# Mutating a nanobody against a bacterial DUF1877 family protein

Target, a bacterial DUF1877 family protein: MSMIGNYRRVEKQRLDALLSDLDGLAEFLYPESEEDPSRYLDIDKSWHLIHFLLNRETWEGEWPLSAVVFGGVELGEEDMGYGPARYLRPEEVGEVASALSAIPASDLLERWNSSAIAAAEIYPGFWAGGSDDREYIRSNYESLREFFRAAALSGEAMILYVS

Starting nanobody, numbered sequentially along the chain: QVQLQESGGGLVQAGGSLRLSCAASGRTSSLFLIGWFRQAPGKEREFVAAVSGVFRITYYADSVKGRFTISRDNAKNTVFLQMNSLKPEDTAVYYCAGTKSIIDDFGAEEFGYWGKGTQVTVSS

The two are predicted to dock like this:
Amino acid sequence: MSMIGNYRRVEKQRLDALLSDLDGLAEFLYPESEEDPSRYLDIDKSWHLIHFLLNRETWEGEWPLSAVVFGGVELGEEDMGYGPARYLRPEEVGEVASALSAIPASDLLERWNSSAIAAAEIYPGFWAGGSDDREYIRSNYESLREFFRAAALSGEAMILYVS
Amino acid sequence: QVQLQESGGGLVQAGGSLRLSCAASGRTSSLFLIGWFRQAPGKEREFVAAVSGVFRITYYADSVKGRFTISRDNAKNTVFLQMNSLKPEDTAVYYCAGTKSIIDDFGAEEFGYWGKGTQVTVSS
């Protein structure tokens, strides 16, 4: 079972258009080609461990860190296999970006506790905690931090979905 | 430790309705799914329905689709099974069950936490 965490930066006007006409949502989330790769990020299978390290909880957490992976308002009612897409408005993106800026990757990785991760059964499992695993998390987390930072600086909204 | 306790079972006529409740306590925030299994006399436990709050997805066995609805009240850590259009074949002990893991097969062996069960009897 492969579950990929996806993020798209969108201008406020574009988000409002999607909210008013959901017929275009699927093609927006799953285009045949990426016209603007700088507005799309996938963090692969790192989403659950990143959530766990940020929030110190398997599924839950407190705003704004709980929203990094599982936040936002449902965008439509379509089930894309792993629940509906969700959106954050520009002001919410700013709050999330500020919270992420306060937690550099080195601080996040200091929270790594292999026995706790195993006990929580963090997806996809088999987190050995060696240098490869830590680099995988570090790299994806740094990309995610920068993605939120760039969105916040541009006054953009964010769409989050698992595929 | 997670503890699950069912309530709401009873006797009802065919065509009627019942609502089961499962109160969850302990480290319930660790659960990915909470749901329901049932076991009729002489049969194995079979999956009925489950819900994941974080992904906002519900799952149903084919035999209950359209008649049963599962829902979750996170504020009260309670999962409900609304059973409508009940049939004598729905007679069983209903168990609340939970798992910490993401799963795509709803066999009883994938669920590590179980309630004691509540009897549902549907008379003809």

All structures and binding changes described here are computed predictions, not experimental observations.

## Mutant 1

The nanobody's threonine 28 was changed to alanine and glycine 53 to proline, and its predicted interaction with the target benefited. Neither position, in CDR1 and CDR2 respectively, touched the target consistently before or after, so contacts at these sites do not explain the gain. Proline restricts the backbone and may have steadied CDR2, though the two mutations were never separated. Both were carried forward.

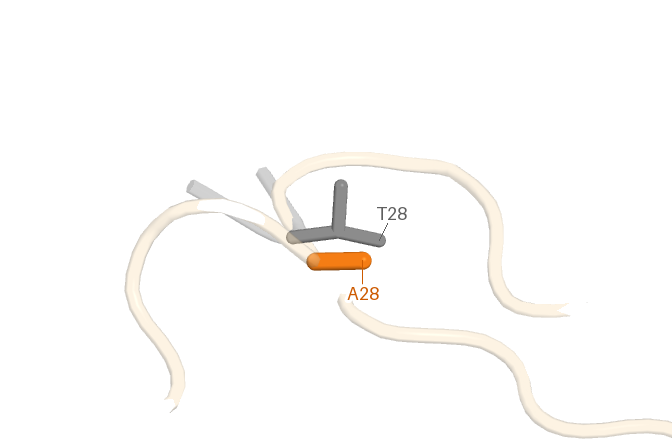
Threonine 28 to alanine, with no target residue near enough to draw; close-ups show old side chains in gray, new ones in orange and target residues in blue. The close-ups each come from a single predicted structure, whose polar contacts are dashed; the description keeps to bonds found in a majority of the models.

## Mutant 2

Applied to the best design so far, phenylalanine 55 to tyrosine with lysine 100 to asparagine was predicted to be highly detrimental to binding. No reliable bound structure emerged, and the pair was dropped.

Phe55, in CDR2, had sat among the target's Met3, Trp47, Trp59, Phe70, Tyr82 and Val162, a largely hydrophobic pocket where an added hydroxyl might lack room or a partner. Lys100, in CDR3, had hydrogen-bonded to the backbone of the target's Ala119 and lain against Glu121, which the shorter asparagine might not reach.

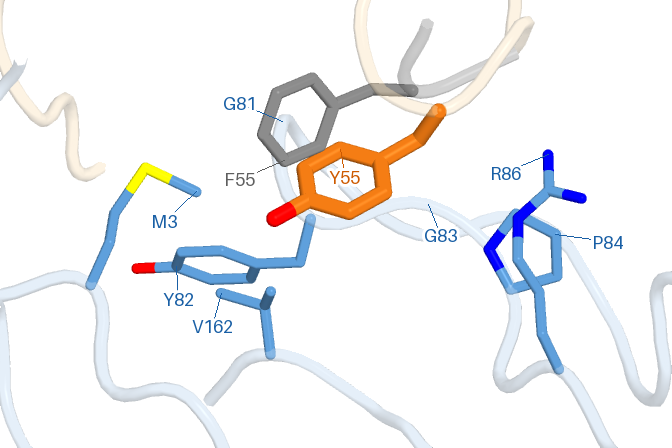
Phenylalanine 55 to tyrosine, near the target's Met3, Tyr82, Arg86 and Val162.

## Mutant 3

Phenylalanine 32 to tryptophan and lysine 100 to histidine left the predicted hold on the target much looser than in the best design so far. The nanobody could not be placed with any certainty, and neither mutation was kept.

Phe32, in CDR1, had rested against the target's Trp59, and a larger ring may not have fitted there. Histidine, like asparagine, lacks the reach and dependable positive charge that Lys100 offered near the target's Ala119 and Glu121.

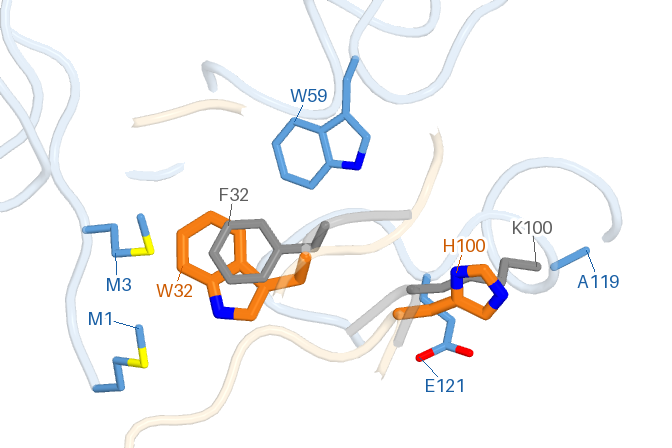
Phenylalanine 32 to tryptophan and lysine 100 to histidine, with the target's Trp59, Ala119 and Glu121.

## Mutant 4

Predicted affinity fell sharply after serine 29 to valine and aspartate 104 to tryptophan. With no dependable complex, the best design so far stood.

Ser29, in CDR1, had touched the target's Glu60, and valine offers a carboxylate no hydrogen bond. Asp104, in CDR3, had lain against the target's Met1. A nonpolar side chain is a reasonable neighbour for methionine, but tryptophan may have been too bulky, or the fault may have lain at position 29.

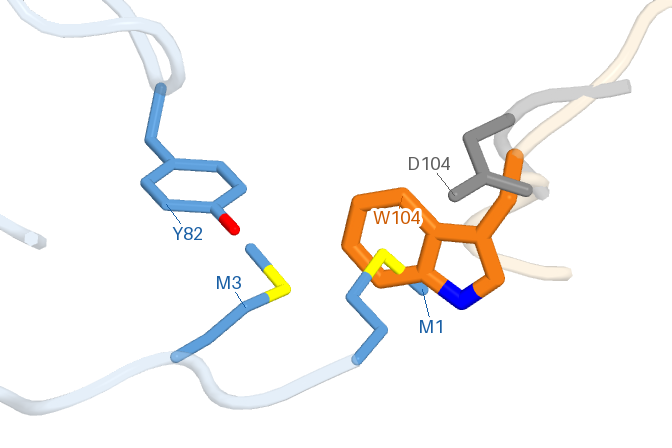
Aspartate 104 to tryptophan, laid onto the earlier design's pose, near the target's Met1, Met3 and Tyr82.

## Mutant 5

With phenylalanine 32 to leucine and phenylalanine 55 to tyrosine, the modelled interaction suffered badly. The binding mode became uncertain, and both mutations were discarded.

Leucine removed the aromatic ring that had met the target's Trp59, while tyrosine again brought a hydroxyl to the pocket around Trp47 and Phe70. Tyr55 had now fared poorly with two different partners, which cast suspicion on it without isolating it.

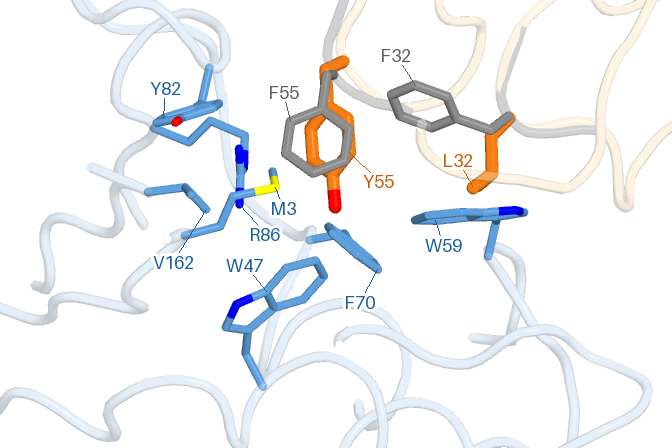
Phenylalanine 55 to tyrosine and phenylalanine 32 to leucine, laid onto the earlier design's pose, with the target's Trp47, Trp59 and Phe70.

## Mutant 6

Serine 52 to valine, applied alone, was predicted to be beneficial for binding. Neither side chain made a lasting contact with the target, so the effect was presumably indirect. A β-branched hydrophobic residue might brace the stretch of CDR2 that presents Val54 and Phe55. This mutant became the best design so far.

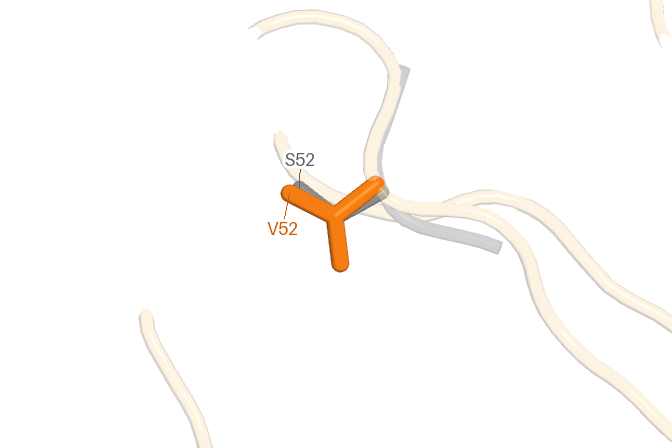
Serine 52 to valine, with no target residue close enough to be shown.

## Mutant 7

Serine 29 to arginine, phenylalanine 32 to asparagine, phenylalanine 55 to methionine and aspartate 104 to asparagine greatly loosened the computed hold on the target. No credible complex was obtained, and all four were set aside.

Arginine could in principle have paired with the target's Glu60, and asparagine was a modest change beside Met1. However, the mutant gave up both the ring against the target's Trp59 and the ring in the pocket, where methionine is hydrophobic but flexible. Those losses seemed the likelier causes.

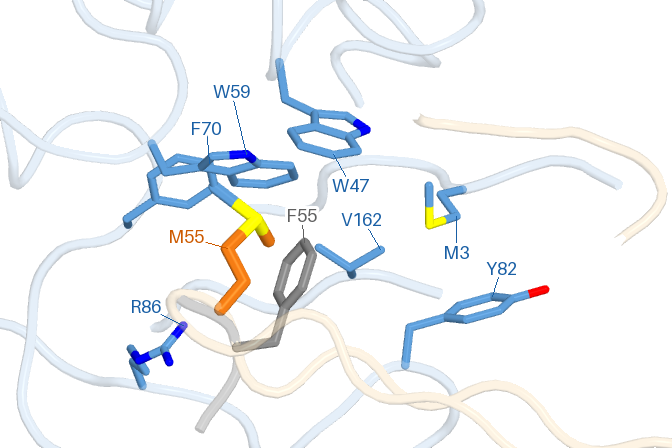
Phenylalanine 55 to methionine, among the target's Met3, Trp47, Phe70 and Tyr82.

## Mutant 8

Following isoleucine 57 to leucine, predicted affinity stayed about level with the best design so far. Both versions of this CDR2 residue lay against the target's Tyr82 and Gly83, suggesting that this surface accepts either branching of an aliphatic side chain. The mutation was not adopted here.

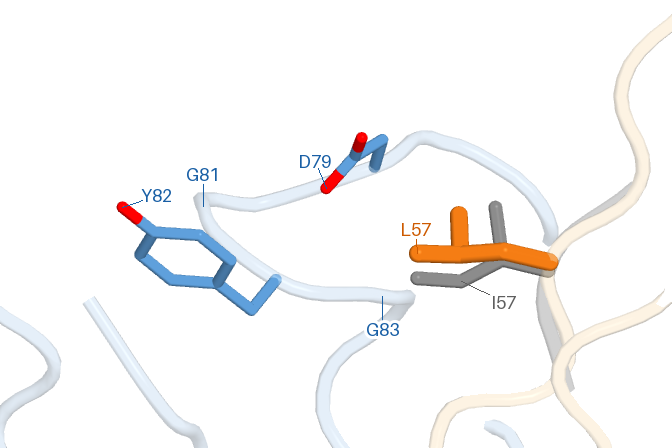
Isoleucine 57 to leucine, beside the target's Tyr82 and Gly83.

## Mutant 9

The mutations were valine 54 to arginine, phenylalanine 55 to leucine, arginine 56 to leucine and lysine 100 to tyrosine, and the predicted interaction suffered heavily. The nanobody had no well-defined placement, and nothing was retained.

Val54 had nestled against the target's Trp59 and Phe70, an unpromising place for a charge. Leucine at 55 would probably fill the pocket less fully. Arg56 had formed a salt bridge with the target's Glu74, although it also sat close to the like-charged Arg86, and leucine would remove both attraction and repulsion. Lys100 only grazed the target in the best design so far, so it had less to lose.

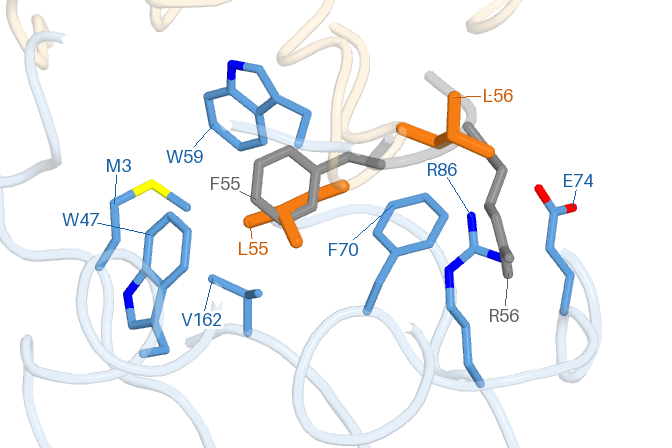
Phenylalanine 55 to leucine and arginine 56 to leucine, with the target's Trp47, Phe70, Glu74 and Arg86.

## Mutant 10

Valine 54 to glycine, phenylalanine 55 to aspartate, arginine 56 to leucine and isoleucine 102 to leucine were together predicted to be very damaging to binding. They gave no trustworthy bound structure and were dropped.

CDR2 lost hydrophobic bulk at 54 and its positive partner for the target's Glu74, while gaining a carboxylate that would be costly to bury. Ile102, in CDR3, had touched the target's Met1, Met3, Trp59 and Tyr123. Its milder substitution could not be judged in such company.

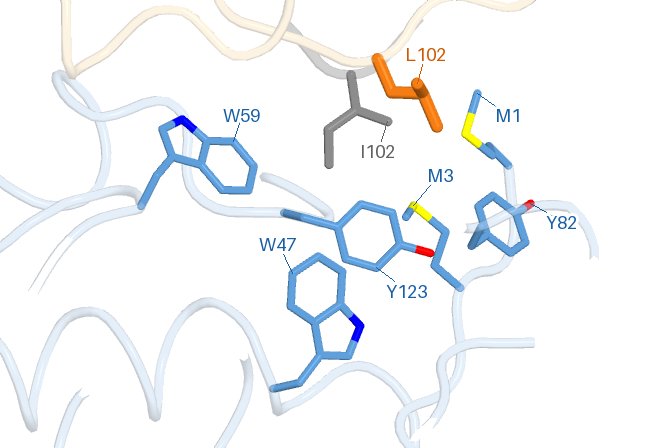
Isoleucine 102 to leucine, laid onto the earlier design's pose, near the target's Met1, Met3, Trp59 and Tyr123.

## Mutant 11

Serine 30 to glycine and phenylalanine 55 to lysine left the predicted grip far weaker. The complex could not be modelled convincingly, so the best design so far was unchanged.

Ser30, in CDR1, had hydrogen-bonded to the target's Trp59 through its backbone, which glycine could still do, albeit with more flexibility. Lysine was the stronger suspect, since it would put a charge into a hydrophobic pocket with the target's Arg86 nearby.

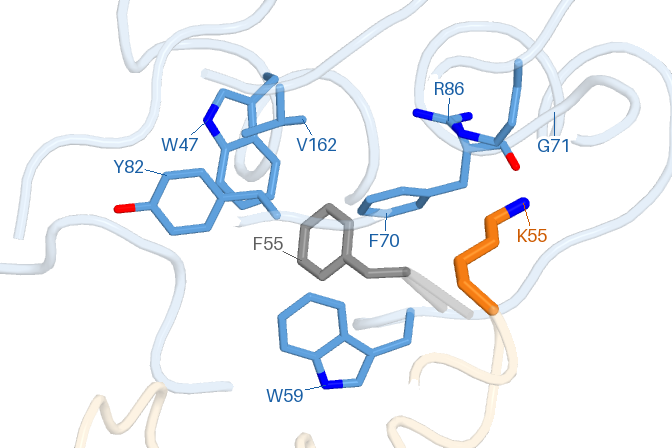
Phenylalanine 55 to lysine, laid onto the earlier design's pose, with the target's Trp47, Phe70, Tyr82 and Arg86.

## Mutant 12

After isoleucine 57 to leucine, serine 101 to alanine, isoleucine 102 to valine and aspartate 104 to phenylalanine, predicted affinity increased. All four were carried forward.

Where Asp104 had reached only the target's Met1, Phe104 also met Met3 and Tyr82. Val102 kept the target's Met3, Trp59 and Tyr123 but let go of Met1. Ala101 gave up the serine's hydrogen bond to the target's Glu121, merely brushing that residue. Leu57 stayed on the target's Tyr82 and Gly83, and Arg56 no longer leaned against the target's Arg86, though the charges remained close.

Since Leu57 alone had been neutral, the gain probably came from CDR3. Exchanging a carboxylate for a ring on a hydrophobic surface was an appealing explanation, but no mutant tested it alone.

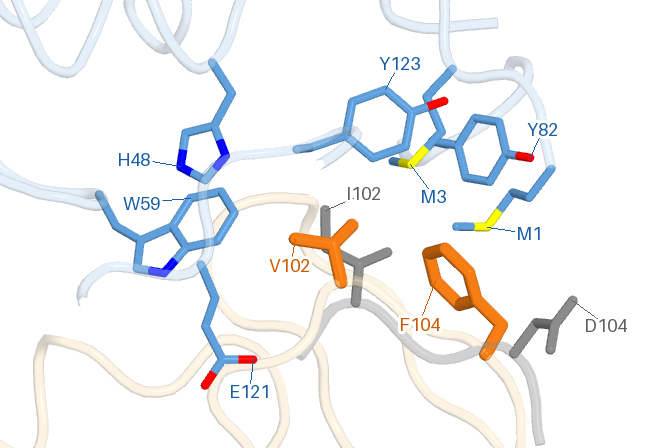
Isoleucine 102 to valine and aspartate 104 to phenylalanine, with the target's Met1, Met3, Trp59, Tyr82 and Tyr123.

## Mutant 13

With serine 29 to lysine, leucine 57 to lysine, valine 102 to isoleucine and glycine 107 to serine, the computed interaction suffered greatly. The nanobody shifted on the target, and the mutant was discarded.

Lys29 left the target's Glu60 and only skimmed Glu57 and Trp59. Lys57 left the target's Tyr82 and Gly83 for glancing contact with Glu74, Glu77 and Pro84. Ile102 gained the target's Trp47 but lost Tyr123, and position 107 remained clear of the interface. The nanobody's Arg72 found a salt bridge with Glu60, but Phe55 came away from the target's Met3, Trp47 and Tyr82.

The new ion pair apparently could not repay the lost packing. Isoleucine had served at 102 in earlier designs, making the lysines more plausible culprits.

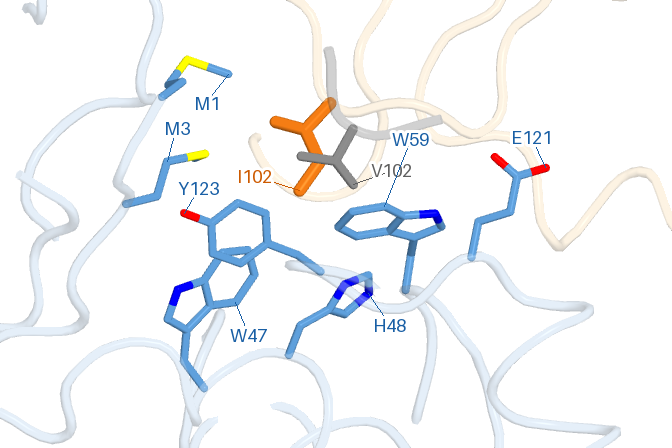
Valine 102 to isoleucine, near the target's Met3, Trp47, Trp59 and Tyr123.

## Mutant 14

Phenylalanine 55 to histidine, arginine 56 to glutamine, valine 102 to leucine and isoleucine 103 to leucine were predicted to be strongly detrimental to binding. No clear binding mode remained, and none was kept.

Histidine offered the pocket a smaller, more polar ring, and glutamine could not form a salt bridge with the target's Glu74. Leucine at 102 may have fitted differently among the target's Met3, Trp59 and Tyr123, whereas Ile103 had had only marginal contact with Met1 to lose.

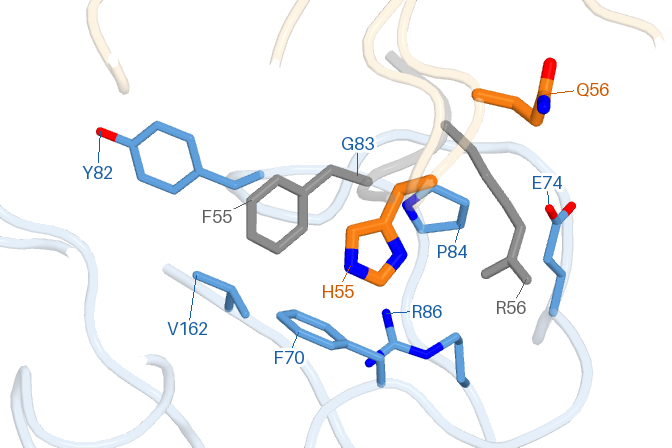
Phenylalanine 55 to histidine and arginine 56 to glutamine, laid onto the earlier design's pose, with the target's Phe70, Glu74, Tyr82 and Arg86.

## Mutant 15

Phenylalanine 55 to glutamine and phenylalanine 104 to leucine made the predicted hold much looser than in the best design so far. The bound position was again unresolved, and both were rejected.

Both rings had touched the target's Met3 and Tyr82. A polar amide in the pocket and a smaller side chain at 104 probably left this shared surface poorly covered.

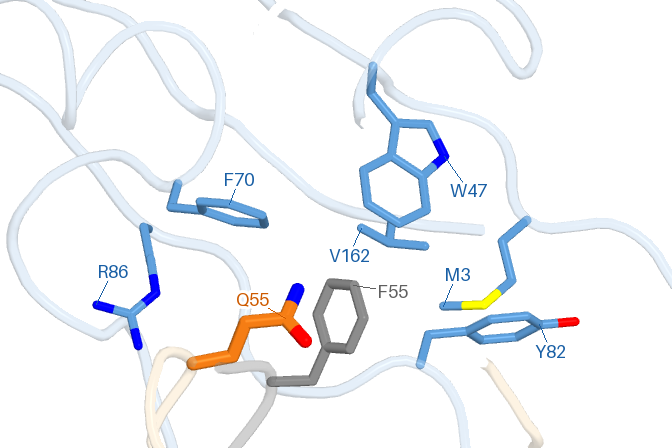
Phenylalanine 55 to glutamine, among the target's Met3, Trp47, Phe70, Tyr82 and Val162.

## What the target wants from a binder

Mutant 12 was the best design overall, with a confidently modelled interface and far better predicted binding than the starting nanobody. It carried Ala28, Val52, Pro53, Leu57, Ala101, Val102 and Phe104.

Final sequence: QVQLQESGGGLVQAGGSLRLSCAASGRASSLFLIGWFRQAPGKEREFVAAVVPVFRLTYYADSVKGRFTISRDNAKNTVFLQMNSLKPEDTAVYYCAGTKAVIFDFGAEEFGYWGKGTQVTVSS

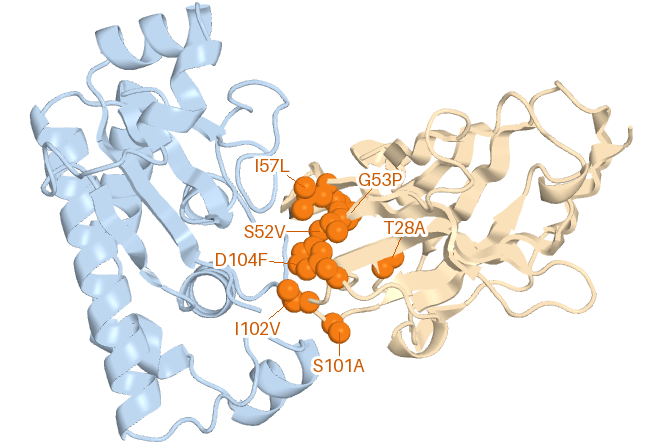
The final complex, with the target in pale blue, the nanobody in pale orange and side chains that differ from the start as orange spheres.

The predictions favored hydrophobic coverage centred on the nanobody's Phe55, in the pocket formed by the target's Met3, Trp47, Phe70, Tyr82 and Val162. Every mutant that replaced it fared far worse, although each carried other mutations too. Around it, the favored nanobody had Phe32, Val54 and a β-branched residue at 102 against the target's Trp59, leucine or isoleucine at 57 against Tyr82 and Gly83, and Phe104 over Met1, Met3 and Tyr82.

The polar contacts that persisted were Arg56 with the target's Glu74, Lys100 with Ala119 and Glu121, Ser29 with Glu60, and the Ser30 backbone with Trp59. The hydrogen bond from Ser101 appeared dispensable. Val52 and the Ala28 and Pro53 pair improved predicted binding without steady target contact, so residues that may shape the loops also deserve attention.

The predictions argued against replacing Phe55, even with tyrosine, and against putting charges at 54 or 57. Larger side chains at 29 and replacements of Phe32, Arg56 or Lys100 also appeared only in much poorer mutants, though none was tested alone.